The target is an SMI1/KNR4 family protein from Streptomyces niveus. Its binding site combines an aromatic patch, a glycine-rich loop with exposed backbone, and several acidic side chains.

Target sequence: MEDAVWREIIAPWAEALDLGEPASESDVQAAEDRIGPFPQSLRELLMEFDGASDEYGTDIIWPAERIANDNVYFRTDESFSTLYTSFDSLLFFGDNGGGDQFAFTDSDTVVVWDHETDDRNRVTTSLRDYLVNCLESQGGDWHRE

The binder is an antibody Fv, which starts as: VH: EVQLQESGAELMKPGASVKISCKATGYNLIFHKMEWIKQRPGHSLEWIGEINTRDGIAYYNEKVKGKVTFTADASSNTAYMQLSSLTSEDSAVYYCARRFSGLAYWGQGTTLTVSS VL: DIELTQSPATLSVTPGDSVSLSCRASQSIGSRLHWYQQKSHESPRLLIKYASTRESGIPSRFSGSGSGTDFTLSINSVETEDFGVYFCQQVYRRPRTFGGGTKLDIK

Here is the predicted structure of the unmutated complex.
């Protein structure tokens, strides 16, 4: 509890958030065994709270198990493979409830995937910036400016 | 291209249950939360709630607690709303609407009439 | 729950007039307010999102303004196709309540 960096970042907005219980090391490892290693920032966040959603309908950070399940689904579903460029280089972790899915690339860079156009556009260079943008926008579409 | 097609009008007796469907075409249902809105004749729009169509987690207006259940079926690309223990107060038009930055896509509405 | 009070309840205008419709929230909601138009026997149509952003395809004679608790939908030079009922909706907190509506009659 002494290294609650992510909880300190969200504290000004905590009243408006639904947070998961902290994930254990084994919970995160089980997800990583299925889809590959998480960025260290995401691992640390999930071990402080396993997912975060807001009252505006944004699933800002998915729980570790959902991250594993959805990335397996995105990467392996036959209909997606015929419609979209491969998702193998992306790690999806959140969405705005309104069609936009957020993913890490091979680094901490966050992109947004538009399921209607298959566009993959960079929106932030870190998980921290992504999180702060989501919280400050309070359900807005900050990534579309 | 995006369309939400609701099931047809329903005439029901008090005490019955009804399930209204909202079939999405032109997009995959799982990428957008679905909202449900009620409108009684001569009344304003009433937000009933929303469902995360991916995981089935729903939030309901307290006014409809115990009356309404949302579900979604990814394989049929269809969202559902079930109303139970119907009374005349449930007579209304019911809309599904896809979330984006606001509710830009609405179903055509399902008229429910509950008569004794 | 956050209440939205729309006024006036009914407004009768001649085509060509400019009008303003009011929506007042019971507490501050920032800019988290949408405006809809509903014509008889139709689904609502999104006009303005986040208080002031016009939805794609909405004529420029429609505009929105306000923040906090007081919001206005303005229609510049009303046309005959504009009659119907106008609703505001807050999206600041669940339940995402609607206002009571303003009926715009053309007379």
């Amino acid at each position: 509890m002494e290294d609650a960096v992510w909880r300190e970042i969200i504290a000004p907005w905590a009243e408006a958030l639904d947070l998961g219980e902290p994930a254990s090391e084994s919970d995160v490892q089980a997800a990583e065994d299925r889809i590959g290693p998480f960025p260290q920032s995401l691992r640390e966040l999930l071990m402080e709270f396993d997912g975060a959603s807001d009252e505006y309908g944004t699933d800002i950070i998915w729980p570790a198990e959902r991250i594993a399940n959805d990335n397996v689904y995105f990467r392996t579903d036959e209909s997606f493979s015929t419609l979209y460029t491969s998702f193998d280089s992306l790690l999806f972790f959140g969405d705005n409830g309104g069609g936009d899915q957020f993913a890490f690339t091979d680094s901490d860079t966050v992109v947004v995937w538009d399921h209607e156009t298959d566009d993959r556009n960079r929106v932030t260079t870190s998980l921290r910036d992504y999180l702060v943008n989501c919280l400050e926008s309070q359900g807005g579409d900050w990534h579309r400016e | 291209e995006v369309q939400l097609q609701e099931s047809g009008a329903e005439l029901m007796k008090p005490g019955a249950s009804v399930k209204i469907s909202c079939k999405a075409t032109g997009y995959n249902l799982i990428f957008h939360k679905m909202e449900w809105i009620k409108q009684r004749p001569g009344h304003s729009l009433e937000w009933i709630g929303e469902i995360n169509t991916r995981d089935g987690i729903a939030y309901y207006n307290e006014k409809v607690k115990g009356k309404v259940t949302f579900t979604a079926d990814a394989s049929s690309n269809t969202a559902y709303m079930q109303l139970s223990s119907l009374t005349s107060e449930d007579s209304a038009v019911y809309y599904c609407a896809r979330r984006f930055s606001g509710l830009a896509y609405w179903g055509q509405g399902t008229t429910l009439t509950v008569s004794s | 729950d956050i209440e939205l009070t729309q006024s006036p309840a009914t407004l009768s205008v001649t085509p060509g007039d400019s009008v303003s419709l009011s929506c007042r929230a019971s507490q501050s909601i920032g800019s988290r307010l949408h405006w809809y138009q509903q014509k008889s026997h139709e689904s609502p149509r999104l006009l303005i999102k986040y208080a002031s952003t016009r939805e794609s395809g909405i004529p420029s004679r429609f505009s929105g303004s306000g923040s906090g608790t007081d919001f206005t939908l303005s229609i510049n030079s009303v046309e005959t196709e504009d009659f119907g009922v106008y609703f505001c909706q807050q999206v600041y907190r669940r339940p995402r309540t609607f206002g009571g509506g303003t009926k715009l009659d053309i007379k």

Residues are numbered sequentially along each chain. Binder residues carry VH or VL, and all others belong to the target. Every structure and outcome here is computed, not measured.

## VH position 28

What happens if we swap VH Asn28 to Phe in CDR-H1? The modelled interaction gets stronger. The asparagine only grazes Tyr73 and Phe80, whereas the phenylalanine rests against Ser79, Phe80, Leu83 and Tyr84. A ring probably covers this largely nonpolar patch better than a small amide can. The swap enters the working design, the best so far, on which each new variant is built and judged.

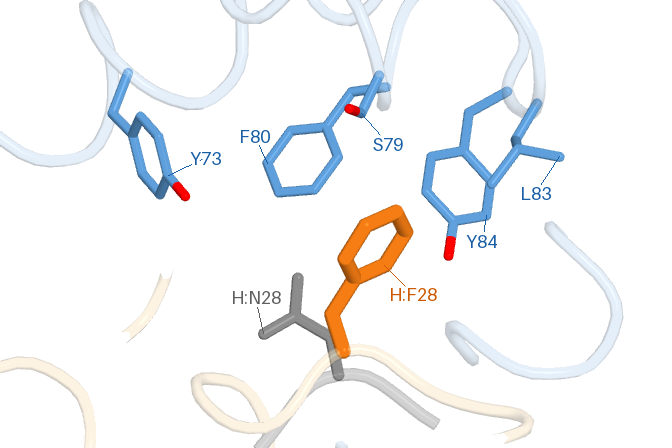
VH Asn28 to Phe near Phe80, Leu83 and Tyr84, with the old side chain gray, the new one orange and target residues blue. Each close-up shows one of several predicted models, with close polar atoms joined by dashes; a bond that most other predictions lack is treated as absent in the text.

## VH 54 and VL 50

How about VH Arg54 to Trp with VL Tyr50 to Leu? Predicted binding is greatly reduced, and no reliable complex emerges. The swaps remove the arginine's salt bridge to Asp70 and the tyrosine's hydrogen bond to the Gly139 backbone. Either loss could matter, as could the tryptophan's bulk.

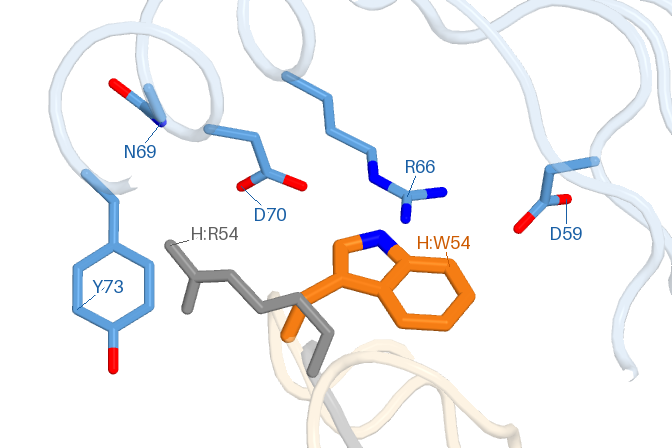
VH Arg54 to Trp, shown with Arg66, Asp70 and Tyr73.

## Three basic residues

What follows from VH Lys33 to Glu, VH Arg54 to Ala and VL Arg93 to Ile? The variant comes out far behind in the prediction, with its placement uncertain. The original residues form salt bridges with Asp59, Asp70 and Glu55, respectively. Removing three positive charges and adding a negative one probably suits this acidic surface poorly.

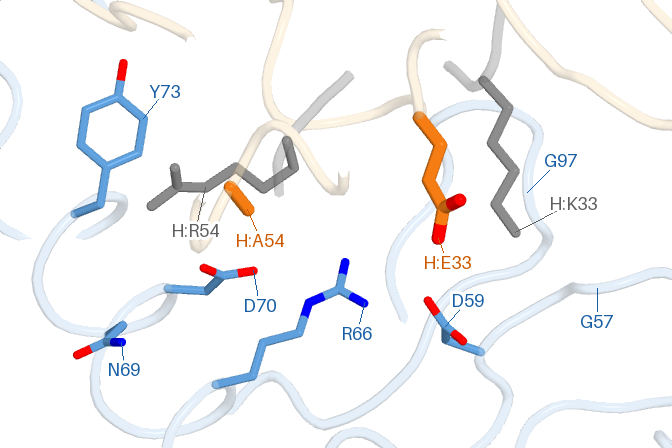
VH Arg54 to Ala and VH Lys33 to Glu, shown with Asp59 and Asp70.

## VL position 94

Does VL Arg94 to Lys, in CDR-L3, make a difference? It is expected to hurt. The arginine brushes Asp54, Glu55 and Gly57, and the lysine only Glu55. The charge is retained, and such faint contacts do not readily explain the result.

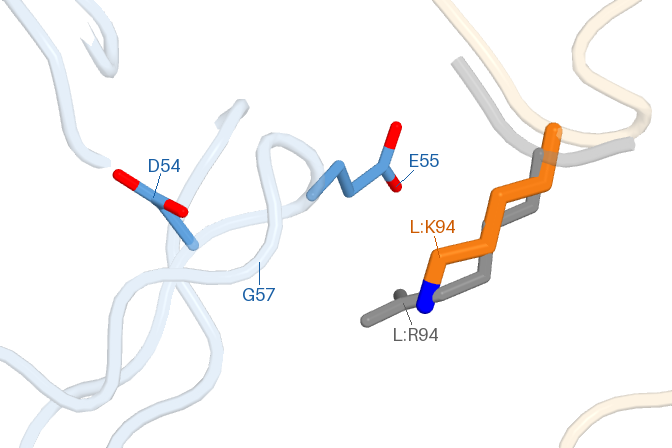
VL Arg94 to Lys beside Asp54, Glu55 and Gly57.

## Glutamine at VH 54

What does VH Arg54 to Gln do by itself? The modelled interaction gets weaker. Glutamine at this CDR-H2 position still lies against Asp70 and hydrogen-bonds to both it and Arg66, but the salt bridge is gone. Neutral hydrogen bonds apparently do not replace what arginine supplies.

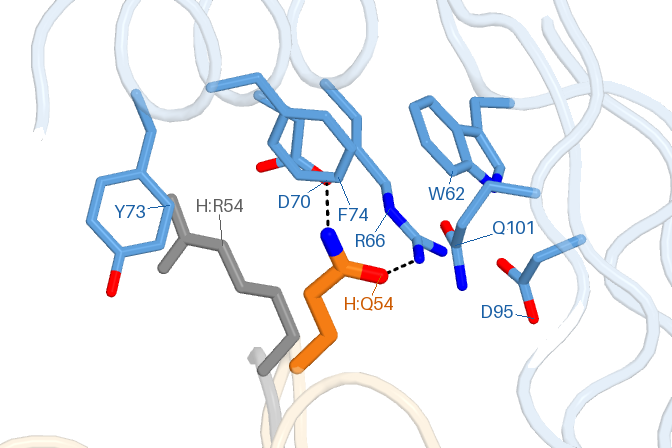
VH Arg54 to Gln among Arg66, Asp70 and Tyr73.

## Lysine at VH 54

And if the charge stays, with VH Arg54 to Lys? Predicted binding is again reduced. Lysine keeps the Asp70 salt bridge and hydrogen-bonds to Gln101, but sits near the positive Arg66, and VL Tyr50 loses its bond to Gly139. Charge alone therefore seems insufficient, and arginine's broad, flat guanidinium group may fit here better than either replacement.

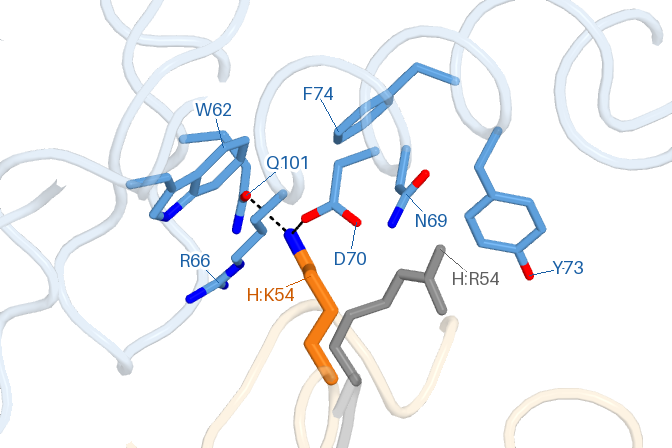
VH Arg54 to Lys among Arg66, Asp70 and Gln101.

## Three VL arginines

Where do VL Arg32 to Lys, VL Arg94 to Pro and VL Arg96 to Leu take us? Together they are predicted to destabilize the complex markedly. The lysine reproduces the old contacts with Ser137 and Gln138, and VL position 94 stays marginal. The leucine, however, gives up a hydrogen bond to the Glu55 backbone and contact with Tyr56. Losses elsewhere include the salt bridge from VH Lys33 to Asp59. The leucine is a plausible cause, though proline could also reshape CDR-L3.

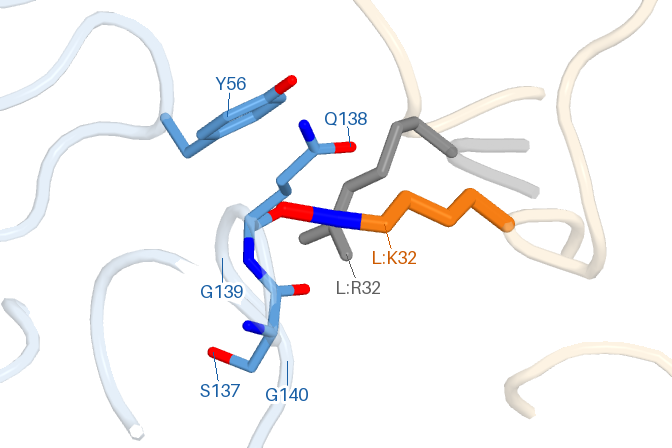
VL Arg32 to Lys near Ser137 and Gln138.

## Three tyrosines

What if we swap VH His32 to Tyr, VH Lys33 to Tyr and VH Ser101 to Tyr? Predicted binding falls sharply, leaving no trustworthy arrangement to inspect. In the working design, the histidine and lysine hydrogen-bond to the backbone of Gly98 and Gly97, the lysine pairs with Asp59, and the serine bonds to Asp141. Large rings may not fit such close polar contacts.

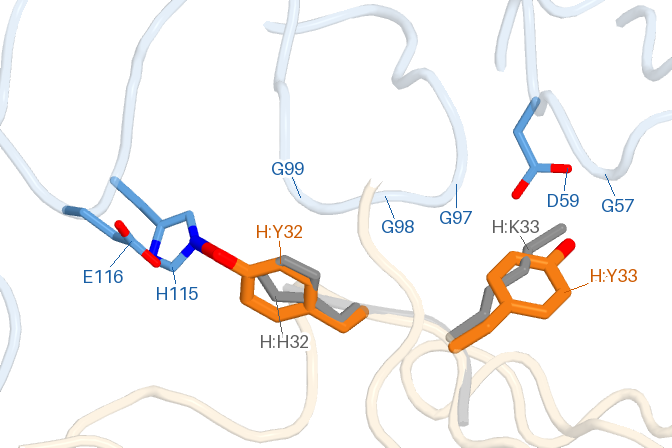
VH His32 to Tyr and VH Lys33 to Tyr, shown with Asp59, Gly98 and His115.

## VH 31 and 32

How does CDR-H1 respond to VH Phe31 to His with VH His32 to Asn? The modelled interaction gets much weaker. The new histidine gains a hydrogen bond to Tyr84 but loses Phe74. The asparagine keeps the hydrogen bonds to Gly98 and His115, yet no longer packs against Gly99 or His115. Although CDR-H3 picks up contacts, the result suggests that close packing by the original rings matters beyond hydrogen bonding.

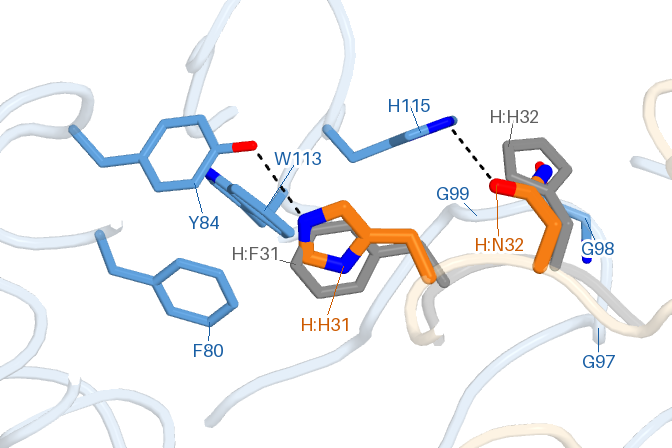
VH Phe31 to His and VH His32 to Asn near Tyr84, Gly98 and His115.

## VH 99 and VL 32

What comes of VH Arg99 to Lys with VL Arg32 to Gln? This pair comes out ahead in the prediction. In CDR-H3, where the arginine only skims the target, lysine hydrogen-bonds to the Tyr56 backbone and settles against Gly57 and Gly97. The glutamine keeps a bond to the Gln138 backbone, loses the one to Ser137 and gains contact with Tyr56. Slimmer side chains may sit better along these loops, though neither swap is tested alone. Both join the working design.

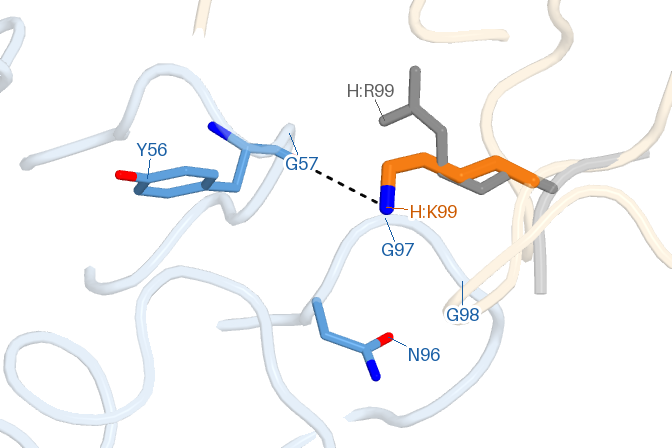
VH Arg99 to Lys beside Tyr56, Gly57 and Gly97.

## VH 27, VH 33 and VL 92

What should we expect from VH Tyr27 to Gln, VH Lys33 to Leu and VL Tyr92 to Phe? Predicted binding is greatly reduced, and the antibody cannot be placed with confidence. Leucine cannot supply the lysine's salt bridge to Asp59 or its side-chain bond to Gly57. That is a likely cost, but the VH Tyr27 ring against His115 also disappears. VL Tyr92 has little contact to lose.

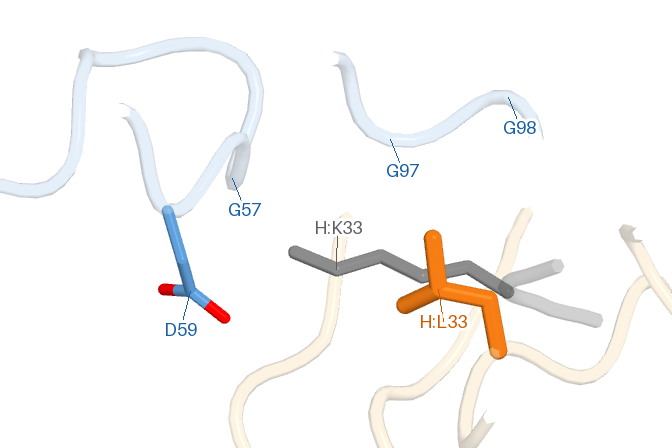
VH Lys33 to Leu, shown with Gly57, Asp59 and Gly97.

## VH position 100

What happens when a whole side chain goes, as in VH Phe100 to Gly? Predicted binding is essentially unchanged. The ring leans on Arg144, while glycine merely grazes Gly98. That ring contact seems to add little, or its loss is offset elsewhere. The working design keeps the phenylalanine.

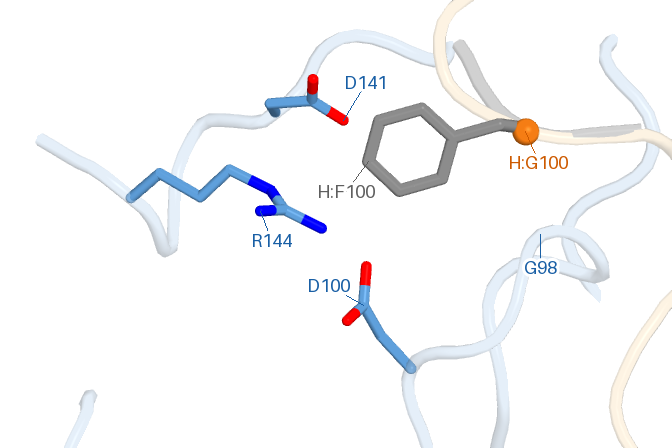
VH Phe100 to Gly, shown with Gly98 and Arg144.

## VH 52, VH 59 and VL 94

How do VH Asn52 to Trp, VH Tyr59 to Arg and VL Arg94 to Asn fare? They come out far behind in the prediction. Tryptophan retains a hydrogen bond to Asp59 and adds contact with Asp95 and Gly97, and the new arginine reaches the Glu55 backbone. But VL Asn94 scarcely meets Glu55, VL Arg96 loses its bond there, and the salt bridge from VH Lys33 to Asp59 breaks. The added contacts may displace more valuable ones.

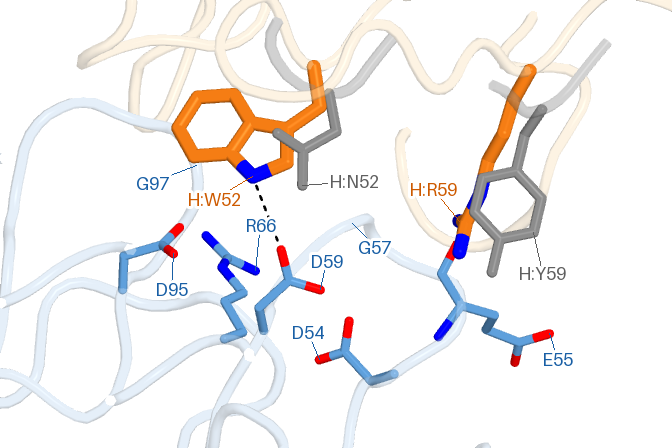
VH Asn52 to Trp and VH Tyr59 to Arg near Glu55, Asp59 and Asp95.

## VH position 101

What about VH Ser101 to Asp in CDR-H3? This single swap is expected to hurt badly. Serine hydrogen-bonds to Asp141, whereas aspartate puts a negative charge against it. Trading a hydrogen bond for repulsion is the likely explanation.

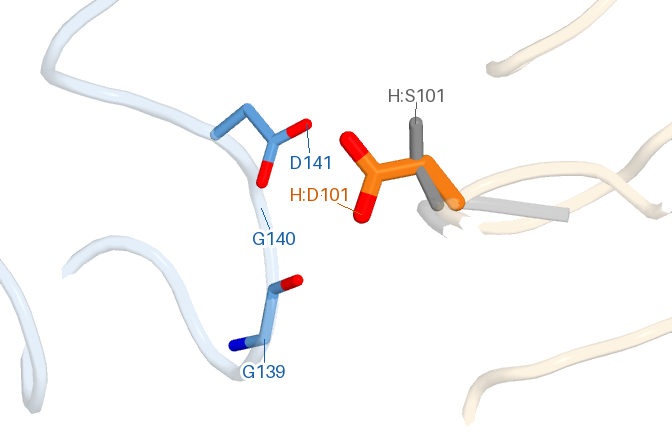
VH Ser101 to Asp beside Gly140 and Asp141.

## VH 55, VH 100 and VL 31

Which way do VH Asp55 to Thr, VH Phe100 to Gly and VL Ser31 to Asn move things? They are predicted to stabilize the complex. Threonine rests against Arg66, which the aspartate hardly reaches. Next door, VH Arg54 is no longer close to the like charge of Arg66, and exchanges contacts with Phe74 and Gln101 for Tyr73. The glycine is about neutral alone, and VL position 31 makes no lasting contact either way. That points to the threonine without proving it. All three swaps are carried forward.

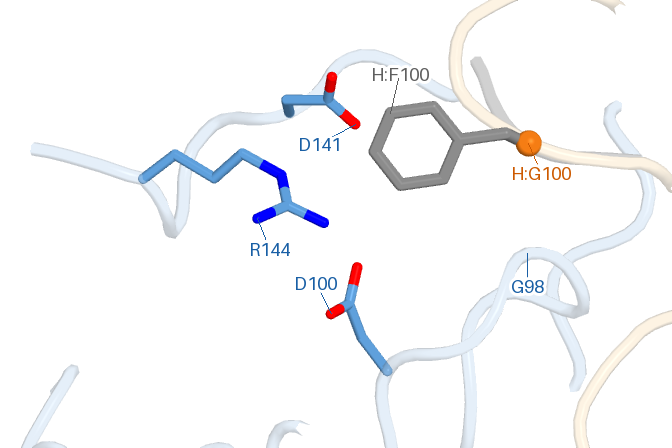
VH Phe100 to Gly, shown with Gly98, Asp141 and Arg144.

## VH 31, 54 and 55

What is the effect of VH Phe31 to Tyr, VH Arg54 to Lys and VH Thr55 to Ile? The modelled interaction gets far weaker, with no dependable structure. The lysine has already reduced predicted binding on its own. In addition, a hydroxyl may be unwelcome among Phe74, Phe80 and Trp113, and isoleucine may crowd Arg66, but their shares cannot be separated.

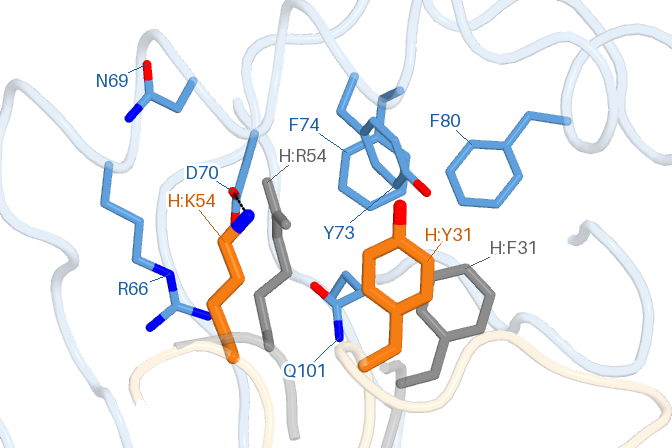
VH Phe31 to Tyr and VH Arg54 to Lys, shown with Asp70, Phe74 and Phe80.

## What the target wants

The best design overall carries VH Asn28 to Phe, VH Asp55 to Thr, VH Arg99 to Lys, VH Phe100 to Gly, VL Ser31 to Asn and VL Arg32 to Gln. It comes out far ahead of the start in the prediction, with a confidently modelled interface.

Its sequence: VH: EVQLQESGAELMKPGASVKISCKATGYFLIFHKMEWIKQRPGHSLEWIGEINTRTGIAYYNEKVKGKVTFTADASSNTAYMQLSSLTSEDSAVYYCARKGSGLAYWGQGTTLTVSS VL: DIELTQSPATLSVTPGDSVSLSCRASQSIGNQLHWYQQKSHESPRLLIKYASTRESGIPSRFSGSGSGTDFTLSINSVETEDFGVYFCQQVYRRPRTFGGGTKLDIK

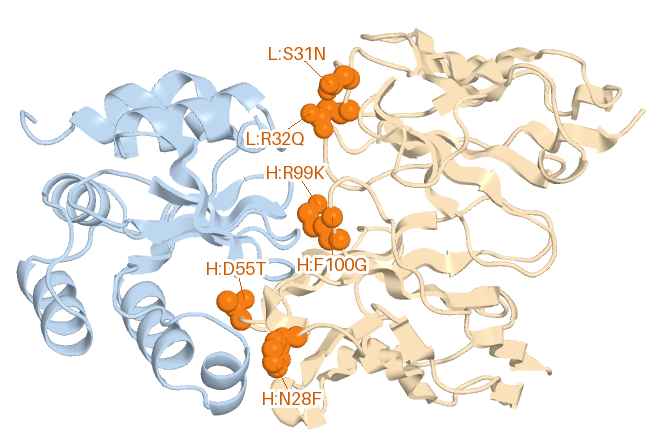
The final complex, with the target pale blue, the binder pale orange and side chains that differ from the start as orange spheres.

The predictions favor an interface centered on CDR-H1, with phenylalanines at VH 28 and 31 on the aromatic patch, histidine at VH 32 against the glycine-rich loop, and lysine at VH 33 paired with Asp59. Around it, they favor arginine at VH 54 for Asp70 and a small, neutral hydrogen-bond donor at VH 101 for Asp141. Support for VH 31 to 33 comes from combined swaps, as does that for VH Thr55 and the backbone-binding VH Lys99, VL Gln32 and VL Arg96. Arginine is preferred to lysine at VL 94, while VH 100 can do without its ring.

The predictions argue against placing acids beside the target's acids, giving up the Asp59 or Asp70 salt bridges, making the CDR-H1 rings more polar, and putting bulky side chains into the close polar contacts along the glycine-rich loop.